# A minibinder against a CYTH domain-containing protein

The binder covers a patch of a CYTH domain-containing protein where β-strands meet a helical surface. Aliphatic and aromatic side chains make up much of this patch, and the helical side also presents glutamates. The binder is a 65-residue miniprotein that faces the patch with strands and a helix of its own.

Target sequence: MAVEIERKFLVKRELWAAVNSSNSIGIRQAYLSDQPDKTIRVRTAGNKGYLTIKGMAKGITRAEFEWEIPVEEAHELIDNFCSEVIEKTRHYVFFQQKRWEVDEFRGSNHGLLVAEIELQSEDENFEKPAWIGEEVTHDIRYLNSQLIRNPYQQWPK

Starting binder sequence: RRKRYRRIKFSFYFDSKEDMRKMRELFKKLFKKLSKEDEAEFKSKEQEDKKNGGYELEIELKIKV

Predicted complex (target, then binder):
């Protein structure tokens, strides 16, 4: 199992609007179970579905089992057995030879625009595109598991 | 040879028997392919909670590691 190192940022929407992002996919994500030691997640990404089971974390790592499932069955699980769903469009953008993922949220999280970059090490240097704003890497409110329980539209203003 | 498995048990609770069985059949279908490939085994138990009303679906997965 690889350990992922990611940095997460808010996006300056006015500047992002000028970016041509032709490479994107639709994502739906929801949870069948939110037990602390056993998480069951269903996700669709484009025409593919995934079922993920995560065990209890050990330090910064967590046992994870993931299977591709028929996308129509993933939709059925989400639609019939999950009360809350994360829906977003993920845009892939390259800037100075590094790939950024920009998530544009819909529904209960409408208005939220978050960028991520995956790094090879915690101290890897990278340049920030002009549309990158405040870093929120350690702000737990932006975790998908938290956004499903406390959607952006319900945050204090 | 990899004969090690992890066992994961979890439960879902339903107000209707129909929803309980719909989820059971969806999980059974999803794991049927994995069982043929010796990647996972699926077992389930259905129980009615006569004291409080409702239905429990207990699922046990035996997952190859």
């Amino acid at each position: 199992m690889a350990v992922e190192i990611e940095r997460k940022f808010l996006v300056k929407r006015e500047l992002w609007a000028a970016v041509n992002s032709s490479n994107s996919i639709g994502i739906r994500q929801a949870y069948l179970s939110d037990q602390p030691d056993k998480t069951i997640r269903v996700r669709t990404a484009g025409n593919k579905g995934y079922l993920t089971i995560k065990g209890m974390a050990k330090g910064i790592t967590r046992a994870e089992f993931e299977w591709e499932i028929p996308v129509e069955e993933a939709h059925e699980l989400i639609d019939n057995f999950c009360s809350e769903v994360i829906e977003k469009t993920r845009h892939y953008v390259f800037f100075q030879q590094k790939r950024w993922e920009v998530d544009e949220f819909r529904g209960s999280n409408h208005g939220l625009l978050v960028a991520e970059i995956e790094l090879q090490s915690e101290d890897e240097n990278f340049e920030k595109p002009a549309w990158i704003g405040e870093e929120v890497t350690h702000d737990i409110r932006y975790l998908n598991s938290q956004l499903i329980r406390n959607p952006y539209q319900q945050w204090p203003k | 040879r990899r004969k090690r498995y992890r066992r994961i048990k979890f439960s879902f609770y339903f107000d209707s028997k129909e929803d309980m069985r719909k989820m059971r059949e969806l999980f059974k279908k999803l794991f049927k392919k994995l069982s043929k490939e010796d990647e996972a085994e699926f077992k389930s138990k259905e129980q009615e909670d006569k004291k409080n009303g409702g239905y429990e679906l207990e699922i046990e997965l035996k997952i190859k590691v």

All structures and changes in binding described here come from computer prediction, not laboratory measurement. Each design introduces mutations into the current lead, the highest-ranked binder up to that point, and is compared with it.

## The first strand and the helix face

The first design combines F12D and L30F, and it ranks far lower than the starting binder. F12, on the binder's first strand, originally rests against target L32 and I40, while L30, on the helix, meets target I69 and E73. The mutant has no reliably predicted position on the target. Burying a charged aspartate among nonpolar groups is usually costly, and phenylalanine may crowd the helix face, but the two effects cannot be separated.

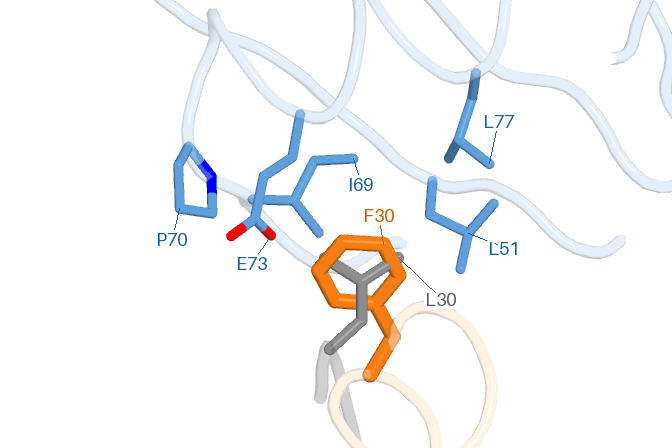
L30F is shown near target L51, I69, E73 and L77, with the old side chain in gray, the new one in orange and target residues in blue. Throughout, dashed lines are the polar contacts of just the one model drawn; the text goes by what most predictions agree on, which may be fewer bonds.

Pairing F12A with F31E is predicted to weaken binding greatly. Alanine removes the ring that covers target L32 and I40, and glutamate replaces the helix ring that lies against target L51 and W67. No convincing complex emerges. Either loss of hydrophobic surface could be responsible.

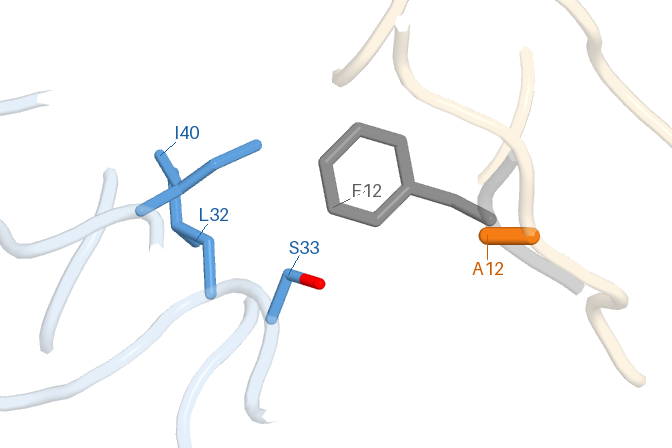
F12A is superimposed on the starting pose beside target L32, S33 and I40.

With I8V and F27M, the ranking is essentially unchanged. Binder I8 contacts target K38, I53 and F65, whereas the shorter valine only grazes K38. On the helix, methionine exchanges the packing of F27 against target L32 for faint contact with L32 and L77. Meanwhile binder F10 gains target S33 and T39, and binder F12 also reaches S33, which may offset the losses. The starting binder remains the current lead.

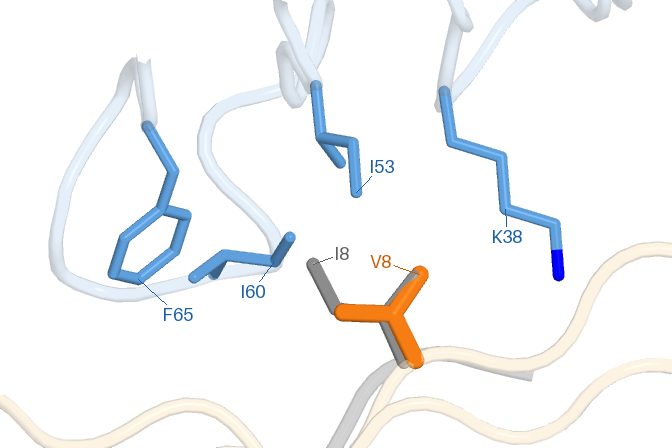
I8V appears with target K38, I53, I60 and F65.

A design carrying F10N, F12Y, D19L and M23I ranks lower. In the current lead, F10 lies against target I40 and I53, next to F12. On the helix, M23 contacts target F81 and D19 just brushes it. The new arrangement is uncertain. An amide at position 10 and a hydroxyl at position 12 plausibly make the strand too polar for its surroundings, although the helix mutations may contribute.

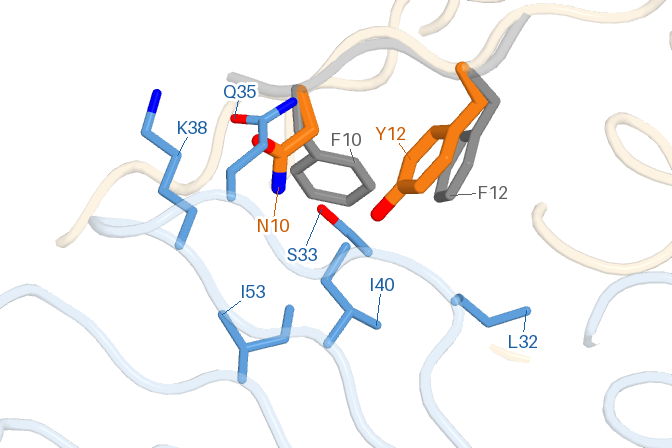
F12Y and F10N are overlaid on the starting pose among target L32, S33, K38, I40 and I53.

The combination of L26E and I63A is expected to give a much weaker binder. L26 normally sits against E76, L77 and F81 on the target's helical side, and I63, on the binder's third strand, covers target F65 and W67. The mutant cannot be placed with confidence. Glutamate may be repelled by target E76, and alanine offers the aromatic pair little surface to pack against.

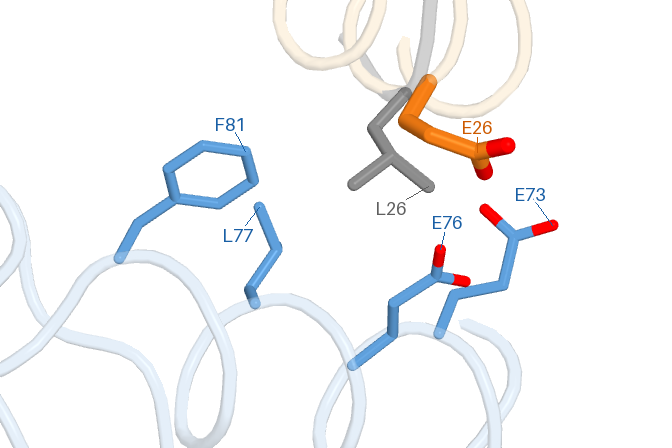
L26E is mapped onto the starting pose near target E73, E76, L77 and F81.

## The second strand

The single mutation E39K is predicted to strengthen binding greatly. The original glutamate, on the binder's second strand, has no persistent contact with the target, and lysine only skims target W67. Elsewhere, binder F10 picks up target S33 and T39, binder F12 picks up S33, and binder L26 loses target F81. These modest shifts do not readily explain so large a gain. One possibility is that reversing the charge suits a target surface bearing several acidic residues. This design becomes the current lead.

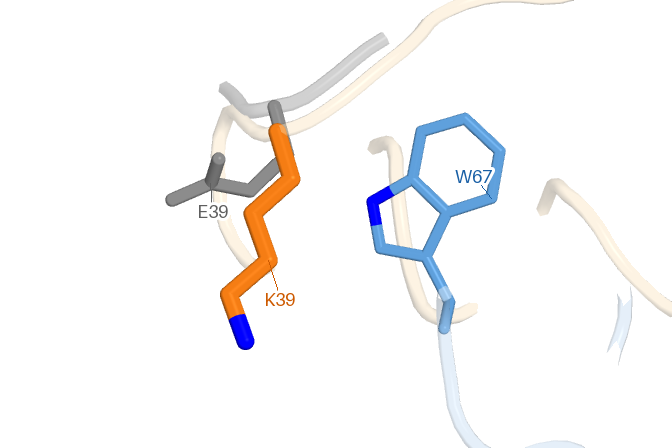
E39K is shown beside target W67.

## The hydrophobic center and its neighbors

Together, F14L, L26I, L61I and I63L rank far lower than the new lead. Before mutation, F14 meets target F81, and L26 meets target E73, E76 and L77. On the third strand, L61 and I63 both contact target I53, with I63 extending to F65 and W67. Every replacement is hydrophobic, yet no dependable binding geometry results. Side-chain shape and branching therefore seem to matter at one or more of these sites.

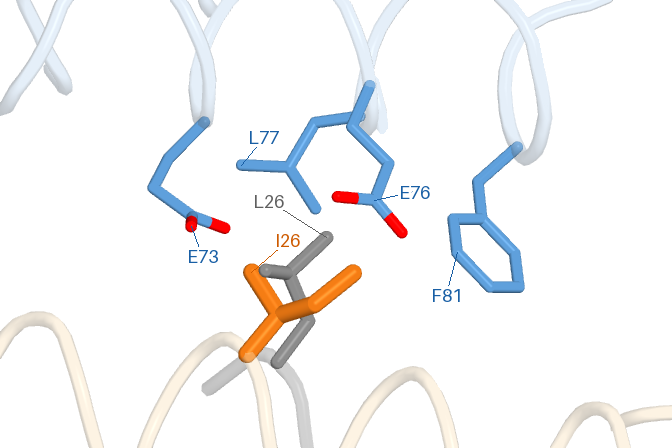
L26I appears with target E73, E76, L77 and F81.

Introducing L26H and L61Y is expected to weaken binding sharply. One leucine faces target E73, E76 and L77, and the other faces target I53. Both become rigid rings with polar atoms, which may fit poorly or lack hydrogen-bond partners. The modelled complex is too uncertain to distinguish these possibilities.

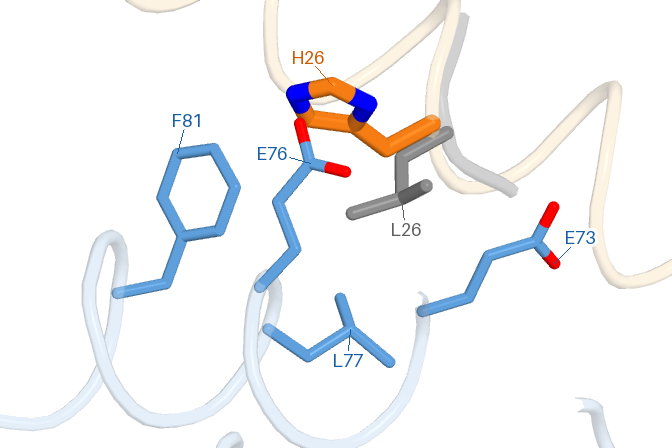
L26H is superimposed on the current lead's pose near target E73, E76, L77 and F81.

The next design contains R6A, K22A, F27W and L30G, and its ranking falls steeply. In the current lead, R6 leans on target F65, K22 on target F81, F27 on target L32, and L30 on target I69 and E73. No clear placement is found for the mutant. The shortened side chains give up packing surface, tryptophan adds bulk, and glycine tends to destabilize helices, so several causes are plausible.

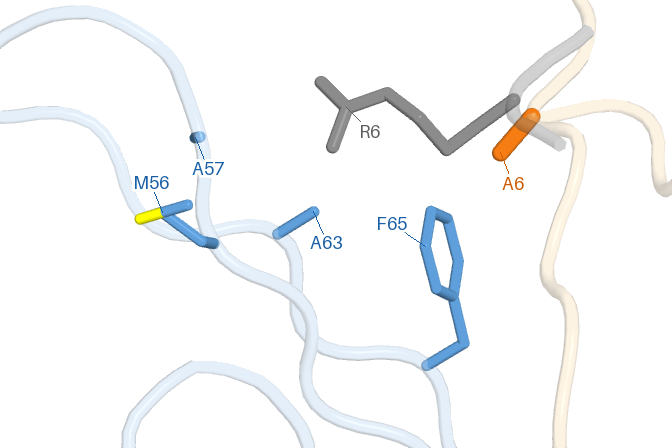
R6A is overlaid on the current lead's pose beside target M56, A57, A63 and F65.

On its own, F10K yields a much weaker predicted binder. The phenylalanine spans target S33, K38, T39, I40 and I53, of which lysine retains only S33. Binder F12 also loses target S33, and binder L61 loses target I53. The ring thus appears to support neighboring contacts as well as its own, a role that a flexible, charged chain fills poorly.

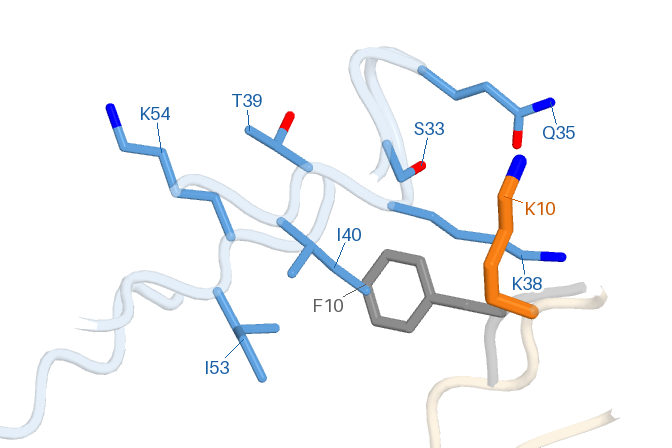
F10K is shown among target S33, K38, T39, I40 and I53.

L26F, also made alone, ranks far lower. Leucine contacts target E73, E76 and L77, whereas phenylalanine keeps L77 and reaches toward target L51 and I69. Binder R6 gains target A63 and binder D19 gains target F81, but binder F27 leaves target L32, and binder K29 and L30 stop packing against target E73. The larger ring probably shifts the helix, finding new partners at the expense of its neighbors.

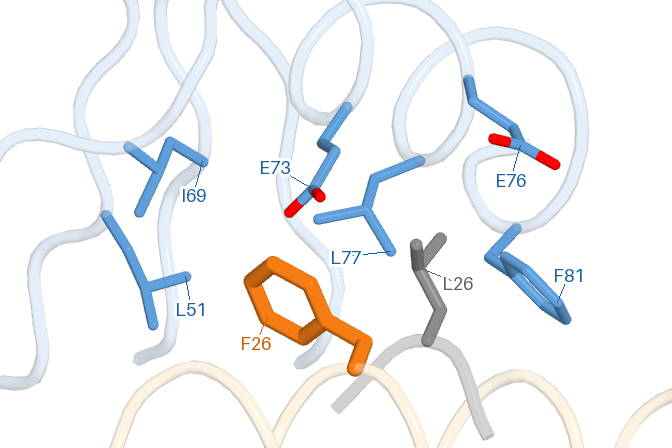
L26F appears with target L51, I69, E73, E76, L77 and F81.

## The target's acidic helix and the interface rim

The pair K29R and I59L is predicted to strengthen binding. On the binder helix, K29 packs against target E73 and forms a salt bridge with it. Arginine, with its broad guanidinium group, bridges to both E73 and E76. On the third strand, I59 makes only marginal contact with target I40, and leucine makes no lasting contact. The added salt bridge is the more evident explanation, though it is not tested alone. Both mutations join E39K in the current lead.

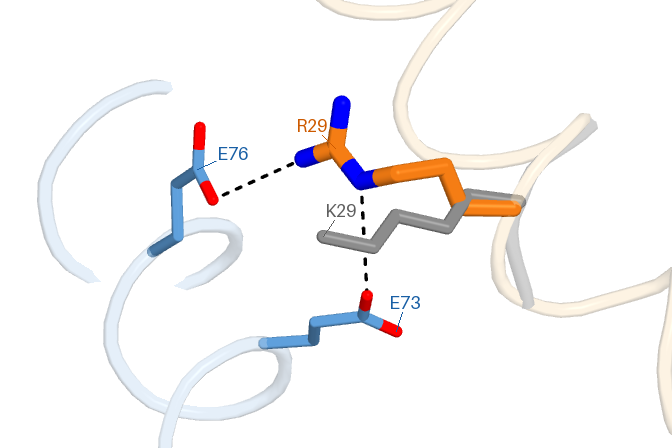
K29R is shown with target E73 and E76.

In this background, L26Y ranks far lower. The leucine here lies against target E73, E76, L77 and F81, and tyrosine leaves the binder without a well-defined position. Together with the earlier replacements at position 26, this suggests a site closely matched to the size, shape and nonpolar character of leucine.

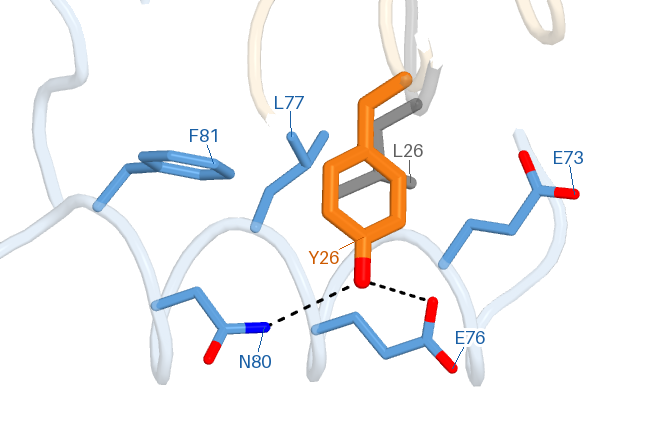
L26Y is mapped onto the current lead's pose among target E73, E76, L77, N80 and F81.

A design with R6F, D19R, K22R and L30I is expected to be a stronger binder. On the first strand, R6 contacts only target F65, while phenylalanine also spreads over target G55, M56, A57 and A63. On the helix, R19 turns the glancing contact of aspartate with target F81 into packing, and donates a hydrogen bond to the backbone of target N80. R22 gives up the lysine's packing against N80, keeps F81, and forms a salt bridge with target E76. I30 retains target I69 and E73 but not L77.

Binder R29 now packs against target E73 and loses its bridge to E76, so that glutamate has in effect changed partners. Wider aromatic packing and the new hydrogen bond may both help, but no single mutation can take the credit. All four enter the current lead.

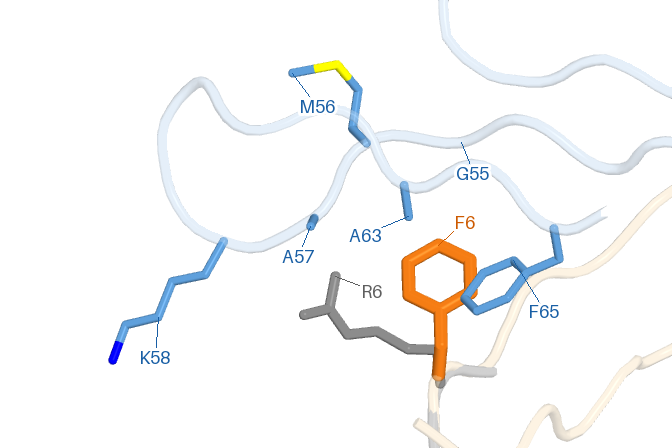
R6F appears beside target G55, M56, A57, A63 and F65.

## Other strand, loop and helix positions

S11V leaves predicted binding about the same. Although position 11 lies between binder F10 and F12, neither serine nor valine makes sustained contact with the target. This fits the geometry of a β-strand, in which successive side chains point to opposite faces. The mutation is not retained.

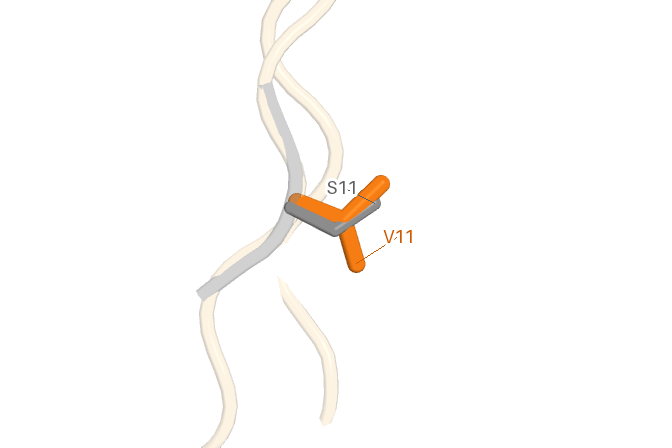
S11V is shown with no target residue close enough to draw.

The E60R design ranks level with the current lead and is not carried forward. This third-strand position has no regular partner on the target with either charge. The contrast with E39K suggests that the value of a charge reversal depends on its location.

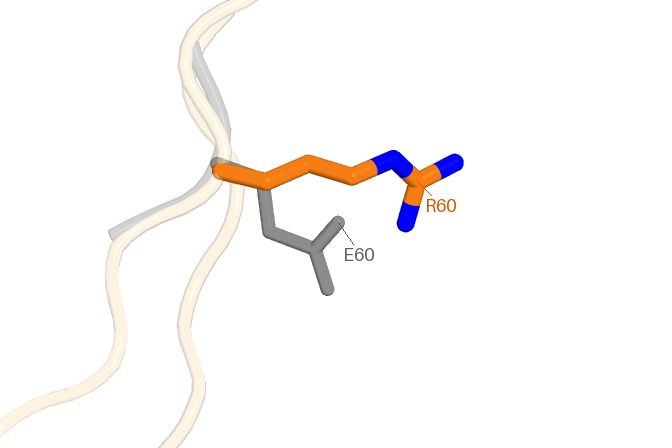
E60R is shown without target residues, as none lies near enough.

Combining R4V with M23F produces no appreciable change in rank. Position 4, in a loop, lacks a stable target contact before and after. At helix position 23, phenylalanine keeps the methionine's contact with target F81 and adds target L32 and L77, while binder R29 loses its packing against target E73. The gains and the loss may cancel, and the current lead stands.

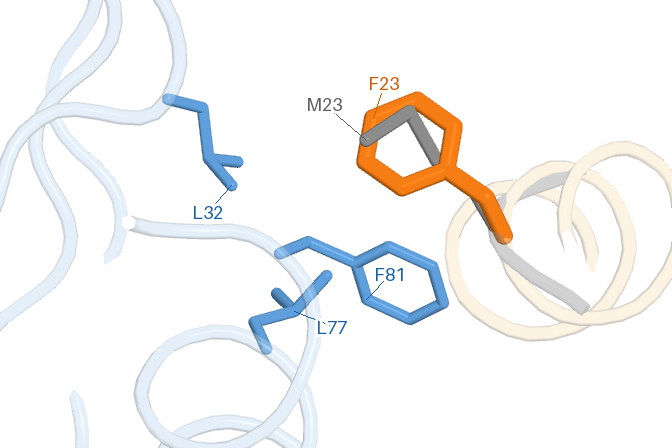
M23F appears with target L32, L77 and F81.

## The whole interface

The best design carries R6F, D19R, K22R, K29R, L30I, E39K and I59L. It ranks far higher than the starting binder, and its interface is predicted with confidence.

Final binder sequence: RRKRYFRIKFSFYFDSKERMRRMRELFKRIFKKLSKEDKAEFKSKEQEDKKNGGYELELELKIKV

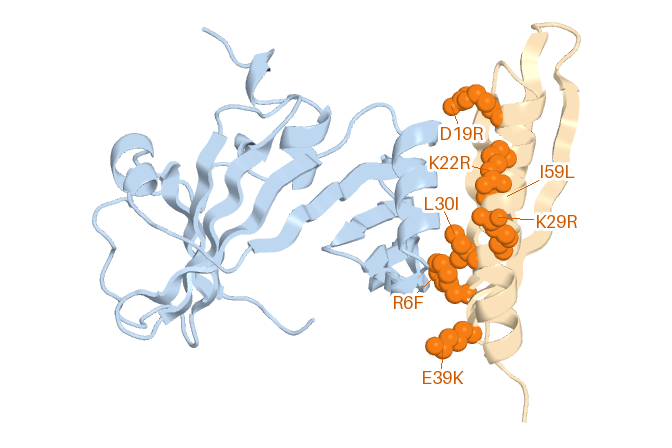
The final complex shows the target in pale blue and the binder in pale orange, with side chains that differ from the start as orange spheres.

The predictions favor a binder with an aromatic first strand. F10 covers the target around I40 and I53, F12 covers target L32 and I40, F14 meets target F81, and F6 extends the interface toward target M56 and F65. Binder K9 adds a backbone hydrogen bond to target K38. Aliphatic L61 and I63 on the third strand cover target I53, F65 and W67. The helix is best served by leucine at position 26, with hydrophobic neighbors such as leucine or isoleucine at 30 and methionine or phenylalanine at 23. Among these packing residues, F10 and L26 have the direct support of single mutations.

Around this center, the predictions favor well-placed positive charge. Lysine at position 39 gives the largest step up in rank, and arginines at 19, 22 and 29, facing target N80, E76 and E73 respectively, belong to higher-ranking combinations. The changes to avoid are polar or charged replacements of the central phenylalanines, aromatic rings or other substitutes for L26, and probably drastic shortening of the side chains that form the hydrophobic contact surface.